The surface covered by this nanobody is formed mainly by two helices and the neighbouring strands of its target, a cyclic-phosphate processing Receiver domain-containing protein from Mycobacteriales. All structures and outcomes described here come from computation and have not been checked by measurement.

Target sequence: MNLWVDNLRKPPDGWTWAKTSSGAIDALCFGMVERVSLDYNLGGDDTTRSVIRWMRENSVWPREIHVHCINPVRVELLTRFIDRYRK

Starting nanobody: QLQLQESGPGLVKPSETLSLTCTVSGGSVSSRNYAWGWIRQPPGKGLEWIGHINYNGSTFYNPSLENRVTISVDTSKNQFSLKLSSVTAADTAVYYCARARIGRNGNPPPGAVYRGQGTLVTVSS

Here is the predicted structure of the unmutated complex.
């Protein structure tokens, strides 16, 4: 399964769409997501940082973790956060 | 002690609907900390996720099966169920009901997905 985490932009065809961190965790929890693509901001105080923390705490890691934020500063921050939590 | 017990027919005819129920004991299907789902293993193949349902009724299905799968919960019986329509021989597999953790905690146990013993369902004339 391929998972798109974004509250505004539509996924590529055939991807499962999660608009919140809670919805992303619901999709990830059985460990069957092969690819996930993350925006940073999900509206209000909700961000994909909590998804990455959940992945570490529960030892659930998709084979591929991508970042698709428009803001390149946010791409760098989230990518560094992912790299830190994977170790 | 959480226990998950699959029940349903072991033999289903092609084109019919495969229907399984999972009875949960030692836990609640209504728990905000868990999702409930179905996994299968065809003979000689790896595990395949079918889908799951969370406490609020949201469902997630394997895209390859999406048009044929329904997962539902009966909170009064503490059960959840699978219906897979229009089955073929390719749907022959051991079917497992399972629980996955949604809630955050500091020390998740090994194997975050807890599954039942499984039940073989054969699709044959």
């Amino acid at each position: 399964m391929n998972l798109w985490v974004d509250n505004l932009r539509k996924p590529p065809d055939g991807w499962t769409w999660a608009k919140t961190s809670s919805g992303a965790i619901d999709a990830l929890c059985f460990g069957m997501v092969e690819r996930v693509s993350l925006d940073y901001n999900l509206g209000g105080d909700d961000t994909t940082r909590s998804v990455i923390r959940w992945m570490r705490e529960n030892s659930v890691w998709p084979r591929e973790i991508h970042v698709h934020c428009i803001n390149p500063v946010r791409v760098e921050l989230l990518t560094r956060f992912i790299d830190r939590y994977r170790k | 002690q959480l226990q998950l017990q699959e029940s349903g027919p072991g033999l289903v005819k092609p084109s019919e609907t495969l229907s399984l129920t999972c009875t949960v004991s030692g836990g609640s299907v209504s728990s905000r900390n868990y999702a409930w789902g179905w996994i299968r293993q065809p003979p000689g193949k790896g595990l395949e996720w079918i889908g799951h349902i969370n406490y609020n009724g949201s469902t997630f299905y394997n895209p390859s099966l999406e048009n044929r799968v329904t997962i539902s919960v009966d909170t009064s019986k503490n059960q959840f169920s699978l219906k897979l329509s229009s089955v073929t021989a390719a749907d022959t597999a051991v079917y497992y009901c399972a629980r996955a953790r949604i809630g955050r905690n500091g020390n998740p146990p090994p194997g975050a997905v807890y599954r039942g013993q499984g039940t073989l369902v054969t699709v044959s004339s």

One target helix presents acidic Asp26 beside the nonpolar Ala27, Cys29 and Phe30, while the other supplies Trp54, Glu57 and Asn58. All mutations are in the binder. Each design is built on, and compared with, the best one so far, called the working design.

## Design 1: positions 35 and 36

The CDR1 pair p.Ala35Met + p.Trp36Leu is predicted to destabilize the complex. Both original residues graze target Phe30, and Ala35 also brushes target Cys29. Methionine may be too long here, or the fold may miss its tryptophan, but the mutant cannot be placed reliably enough to tell.

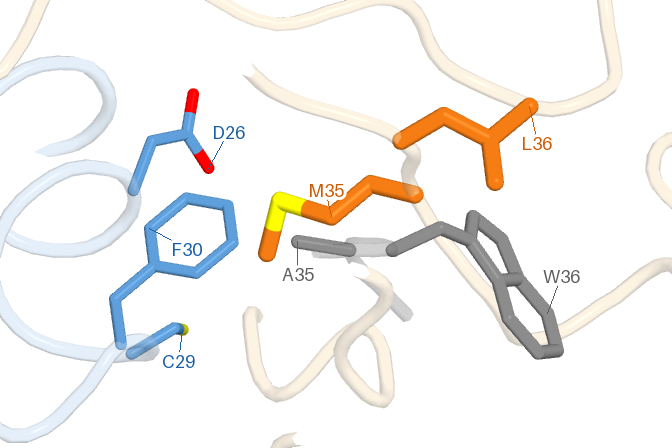
The mutations p.Ala35Met + p.Trp36Leu near target Asp26, Cys29 and Phe30, with old side chains gray, new ones orange and target residues blue. Dashes in these pictures mark polar contacts in a single prediction; a bond that most other predictions lack is treated as absent in the text.

## Design 2: positions 35 and 52

With p.Ala35Leu + p.His52Arg, predicted binding is weaker. Binder His52 hydrogen-bonds to the backbone of target Asp26 and rests against Ala27, Cys29 and Phe30. Two larger side chains may crowd this patch, although the mutant's orientation is uncertain.

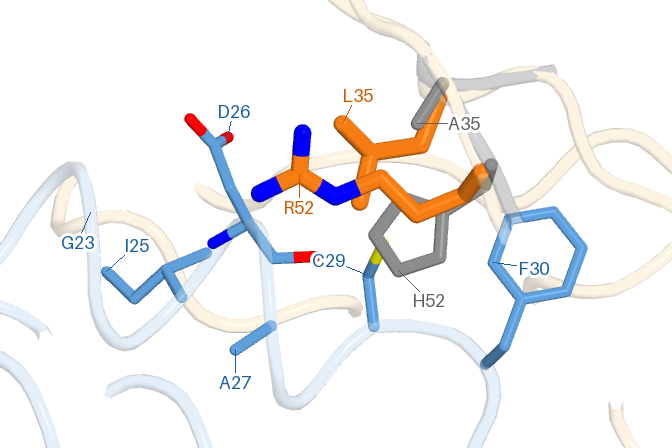
The p.Ala35Leu + p.His52Arg variant laid onto the earlier pose, beside target Asp26, Ala27, Cys29 and Phe30.

## Design 3: positions 101 and 108

In CDR3, p.Arg101Ala + p.Pro108Trp comes out behind in the prediction. Binder Arg101 hydrogen-bonds to target Asn58, and Pro108 lies against target Glu57 and Asn58. Alanine has no polar side chain, and tryptophan lacks proline's backbone restraint. Either could matter, as no dependable structure emerges.

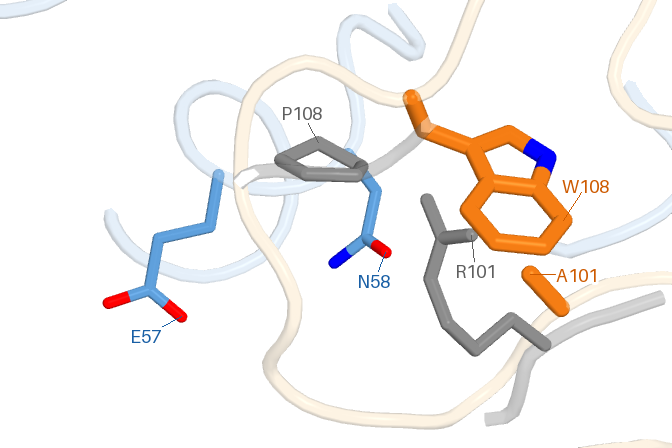
The sites of p.Arg101Ala + p.Pro108Trp with target Glu57 and Asn58.

## Design 4: positions 60 and 98

Combining p.Phe60His + p.Ala98Ile weakens predicted binding, so the starting nanobody remains the working design. Its Phe60 covers target Asp26 and Ala27, and its Ala98 meets target Phe30. The new contacts are unresolved, leaving added polarity and added bulk as possible causes.

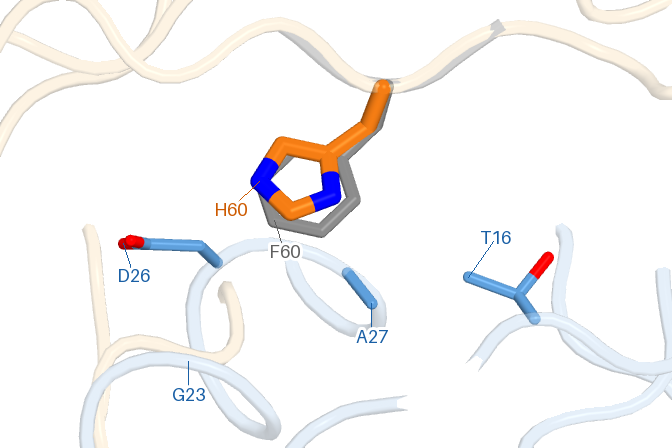
The p.Phe60His site, laid onto the earlier pose, with target Thr16, Gly23, Asp26 and Ala27.

## Design 5: positions 102 and 112

The pair p.Ile102Arg + p.Ala112Arg is predicted to stabilize the complex, and both mutations are carried forward. Binder Ile102 lies against target Ile25 and Cys29. Arginine keeps the Ile25 contact and the backbone hydrogen bond to target Trp54, while adding a salt bridge to target Asp26 and hydrogen bonds to Ser22.

Binder Ala112 skims target Asn58, whereas Arg112 has no persistent partner at this stage. Elsewhere, binder Ala35 settles against target Phe30, and binder Asn54 loses its hydrogen bond to Asp26. The new polar contacts plausibly explain the gain, but neither mutation is tested alone.

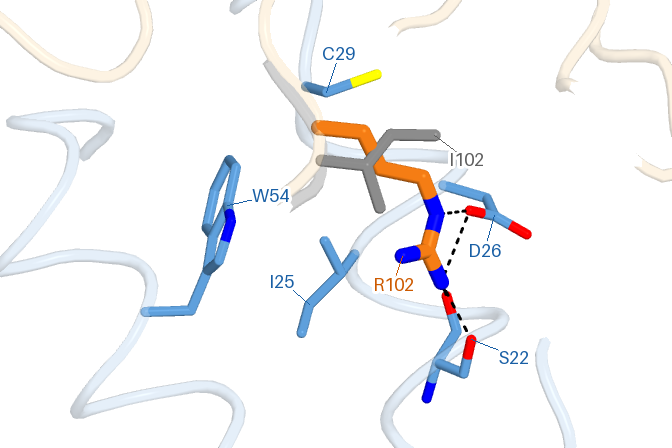
The p.Ile102Arg site with target Ser22, Ile25, Asp26, Cys29 and Trp54.

## Design 6: positions 54 and 60

Predicted binding is much weaker with p.Asn54Asp + p.Phe60Tyr. Both original CDR2 residues touch target Asp26. The mutant finds no convincing placement, but a carboxylate at position 54 could repel that aspartate. The tyrosine's effect cannot be separated out.

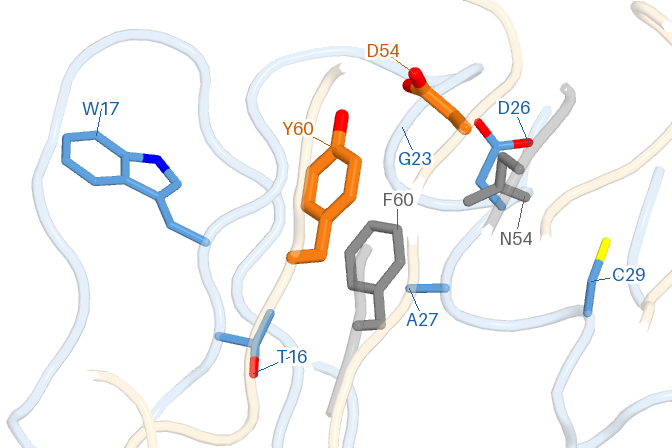
The pair p.Asn54Asp + p.Phe60Tyr near target Thr16, Asp26 and Ala27.

## Design 7: position 60

On its own, p.Phe60Leu comes out ahead in the prediction and joins the working design. Phenylalanine spans target Thr16, Asp26 and Ala27, while leucine touches only Thr16. Binder Ile39 now reaches target Met32, and binder Trp49 reaches Thr16, although binder His52 and Arg102 lose hydrogen bonds to the target backbone. The smaller side chain may let the framework sit more snugly.

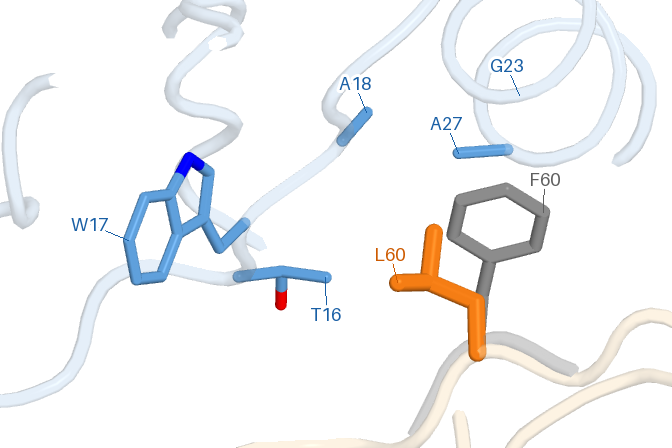
The p.Phe60Leu site near target Thr16, Trp17 and Ala27, with the old binder laid onto the new pose.

## Design 8: position 113

The mutation p.Val113Trp is predicted to destabilize the complex greatly. Like valine, tryptophan leans on target Phe30, and it even adds a hydrogen bond to that residue's backbone. These contacts do not explain the loss, though the large ring may be hard to accommodate.

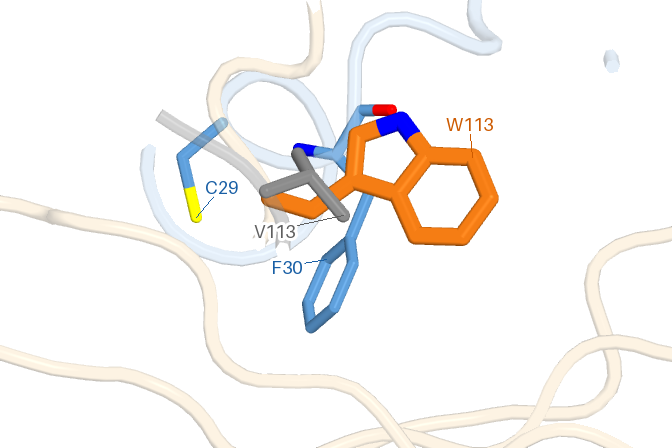
The p.Val113Trp site beside target Cys29 and Phe30.

## Design 9: positions 37 and 113

The prediction puts p.Gly37Asp + p.Val113Phe far behind. Binder Gly37 sits at the fringe of target Phe30, and Val113 lies directly against it. No trustworthy arrangement results. A charge beside this nonpolar ring could be costly, as could another aromatic residue at position 113.

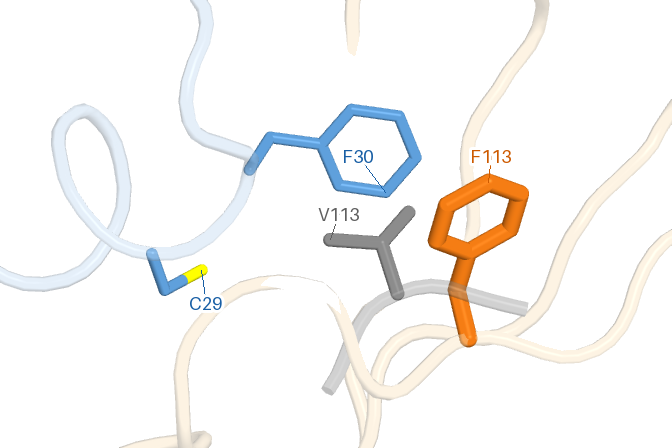
The p.Val113Phe site beside target Cys29 and Phe30.

## Design 10: positions 52 and 60

With p.His52Arg + p.Leu60Gln, predicted binding is weaker. Arg52 gains a salt bridge to target Asp26 but gives up histidine's contact with Ala27, and position 60 moves from target Thr16 to Gly23 and Asp26. The whole binder shifts: its Trp49 leaves target Met32, its Pro63 leaves target Gly14, and its Asn54 loses a hydrogen bond to Asp26. The new contacts apparently fail to repay these losses.

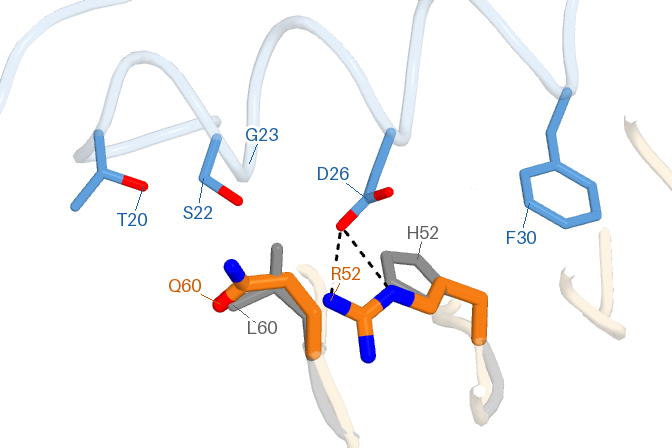
The pair p.His52Arg + p.Leu60Gln near target Gly23, Asp26 and Phe30, with the old binder laid onto the new pose.

## Design 11: positions 60 and 102

Together, p.Leu60Phe + p.Arg102His fall far behind in the prediction. Phenylalanine regains target Asp26 and Ala27, but framework contacts with target Gly14 and Thr16 disappear. His102 hydrogen-bonds to Asp26 yet lacks arginine's salt bridge and its bond to target Ser22. Both changes probably contribute.

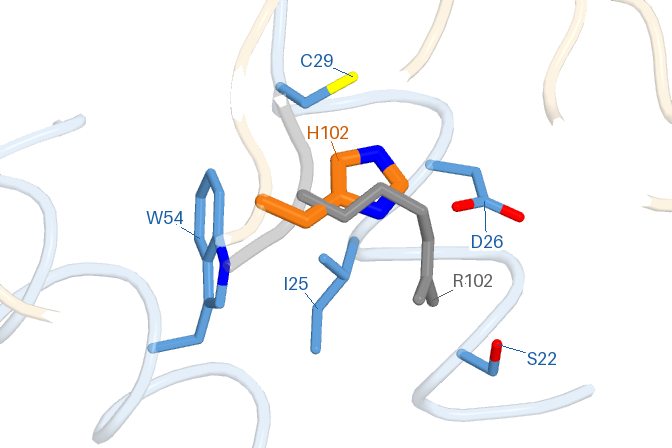
The p.Arg102His site with target Ser22, Asp26 and Trp54.

## Design 12: position 102

Predicted binding is far weaker after p.Arg102Met. Methionine is long and flexible like arginine, but lacks the charged tip that engages target Asp26 and Ser22. Although the mutant's placement is unclear, this single change suggests that those polar interactions matter.

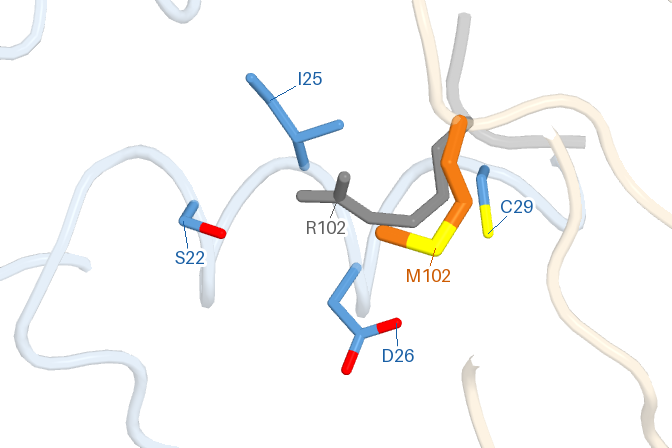
The p.Arg102Met site with target Ser22, Ile25, Asp26 and Cys29.

## Design 13: position 100

The mutation p.Ala100Ser is predicted to destabilize the complex severely. Alanine's methyl group nestles against target Cys29 and Phe30. A hydroxyl here might be buried without a partner, though there is no reliable mutant structure to confirm it.

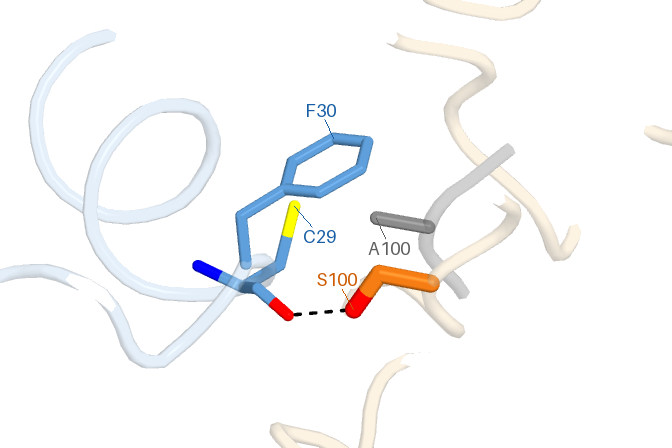
The p.Ala100Ser site beside target Cys29 and Phe30.

## Design 14: positions 32 and 35

In CDR1, p.Arg32Ser + p.Ala35Val comes out far ahead in the prediction, and both mutations enter the working design. Position 32 has no lasting target contact before or after. Val35 keeps alanine's contact with target Phe30 and extends to Asp26, while binder Arg102 now touches target Cys29. Compact valine may fill a space too small for methionine or leucine, but each of these comes with a second mutation, so the credit is uncertain.

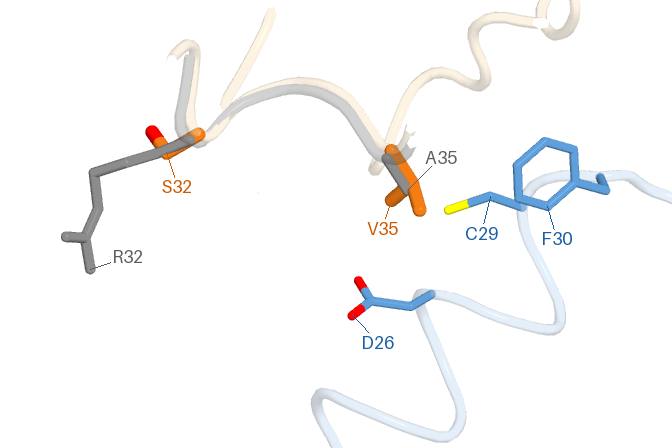
The pair p.Arg32Ser + p.Ala35Val with target Asp26, Cys29 and Phe30.

## Design 15: position 106

Predicted binding is essentially unchanged by p.Gly106Glu, which is not kept. Neither residue engages the target consistently, which probably explains the tolerance.

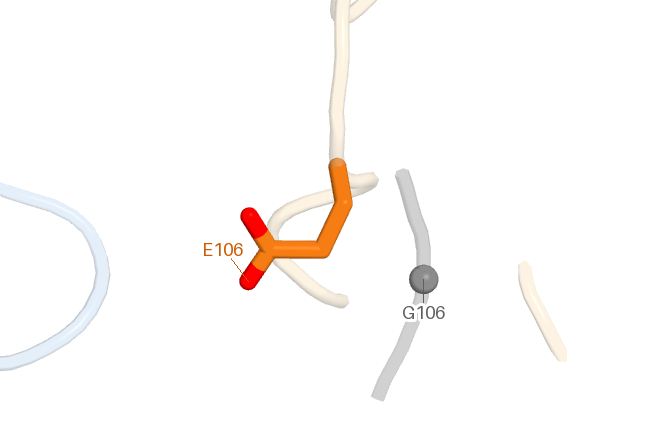
The p.Gly106Glu site, with the old binder laid onto the new pose and no target residue near enough to draw.

## Design 16: positions 100 and 105

The pair p.Ala100Gly + p.Asn105Ser comes out about level in the prediction and is not adopted. Glycine only brushes target Cys29 and Phe30, but binder Ala98 gains contact with Phe30, perhaps compensating. Position 105 has no steady partner either way, and binder Arg112 loses a hydrogen bond to the backbone of target Asn58. Removing the methyl at position 100 seems easier to tolerate than adding a hydroxyl.

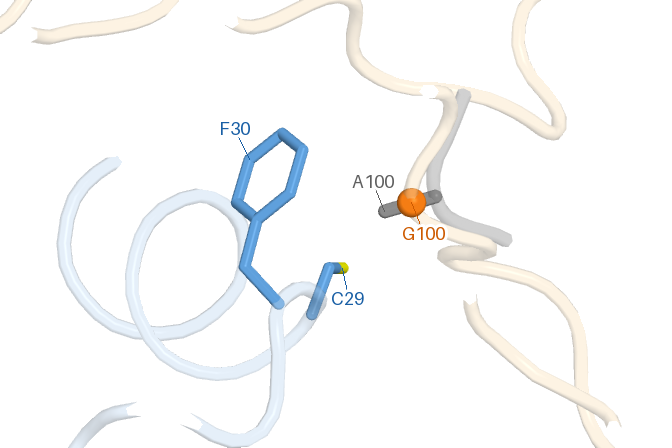
The p.Ala100Gly site beside target Cys29 and Phe30.

## The resulting nanobody

Design 14 is the best overall, carrying p.Arg32Ser + p.Ala35Val + p.Phe60Leu + p.Ile102Arg + p.Ala112Arg. Its predicted binding is much stronger than that of the starting nanobody, and its interface is modelled with confidence.

Final sequence: QLQLQESGPGLVKPSETLSLTCTVSGGSVSSSNYVWGWIRQPPGKGLEWIGHINYNGSTLYNPSLENRVTISVDTSKNQFSLKLSSVTAADTAVYYCARARRGRNGNPPPGRVYRGQGTLVTVSS

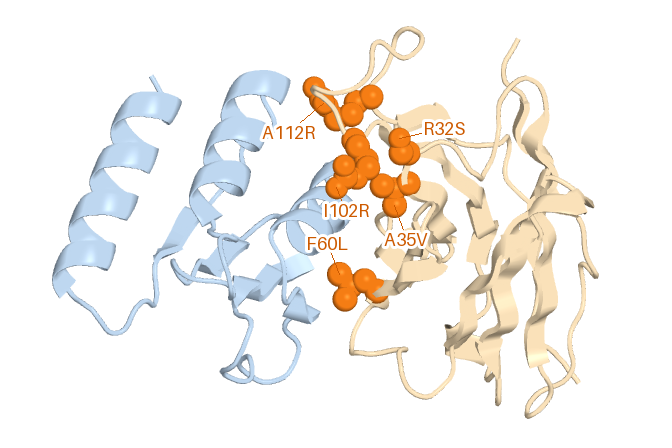
The whole final complex, with the target pale blue, the binder pale orange and the side chains that differ from the start as orange spheres.

## What the target wants

Around target Cys29 and Phe30, the predictions favor compact, nonpolar binder residues: Val35, Ala100 and Val113, with His52 alongside. At target Asp26 and Ser22, they favor the long, positive Arg102, whose backbone also bonds to target Trp54. Neutral Asn54 of the binder offers Asp26 a further hydrogen bond.

At binder position 60, leucine is preferred to phenylalanine, with framework Ile39, Trp49 and Pro63 covering the area around target Thr16 and Met32. Binder Arg112 hydrogen-bonds to target Asn58 in the final model, though its own contribution is untested.

The predictions argue most clearly against serine at binder position 100, tryptophan at 113 and giving up arginine at 102. Paired mutations also cast doubt on long side chains at 35, arginine at 52, polar residues at 60 and aspartate at 37 or 54.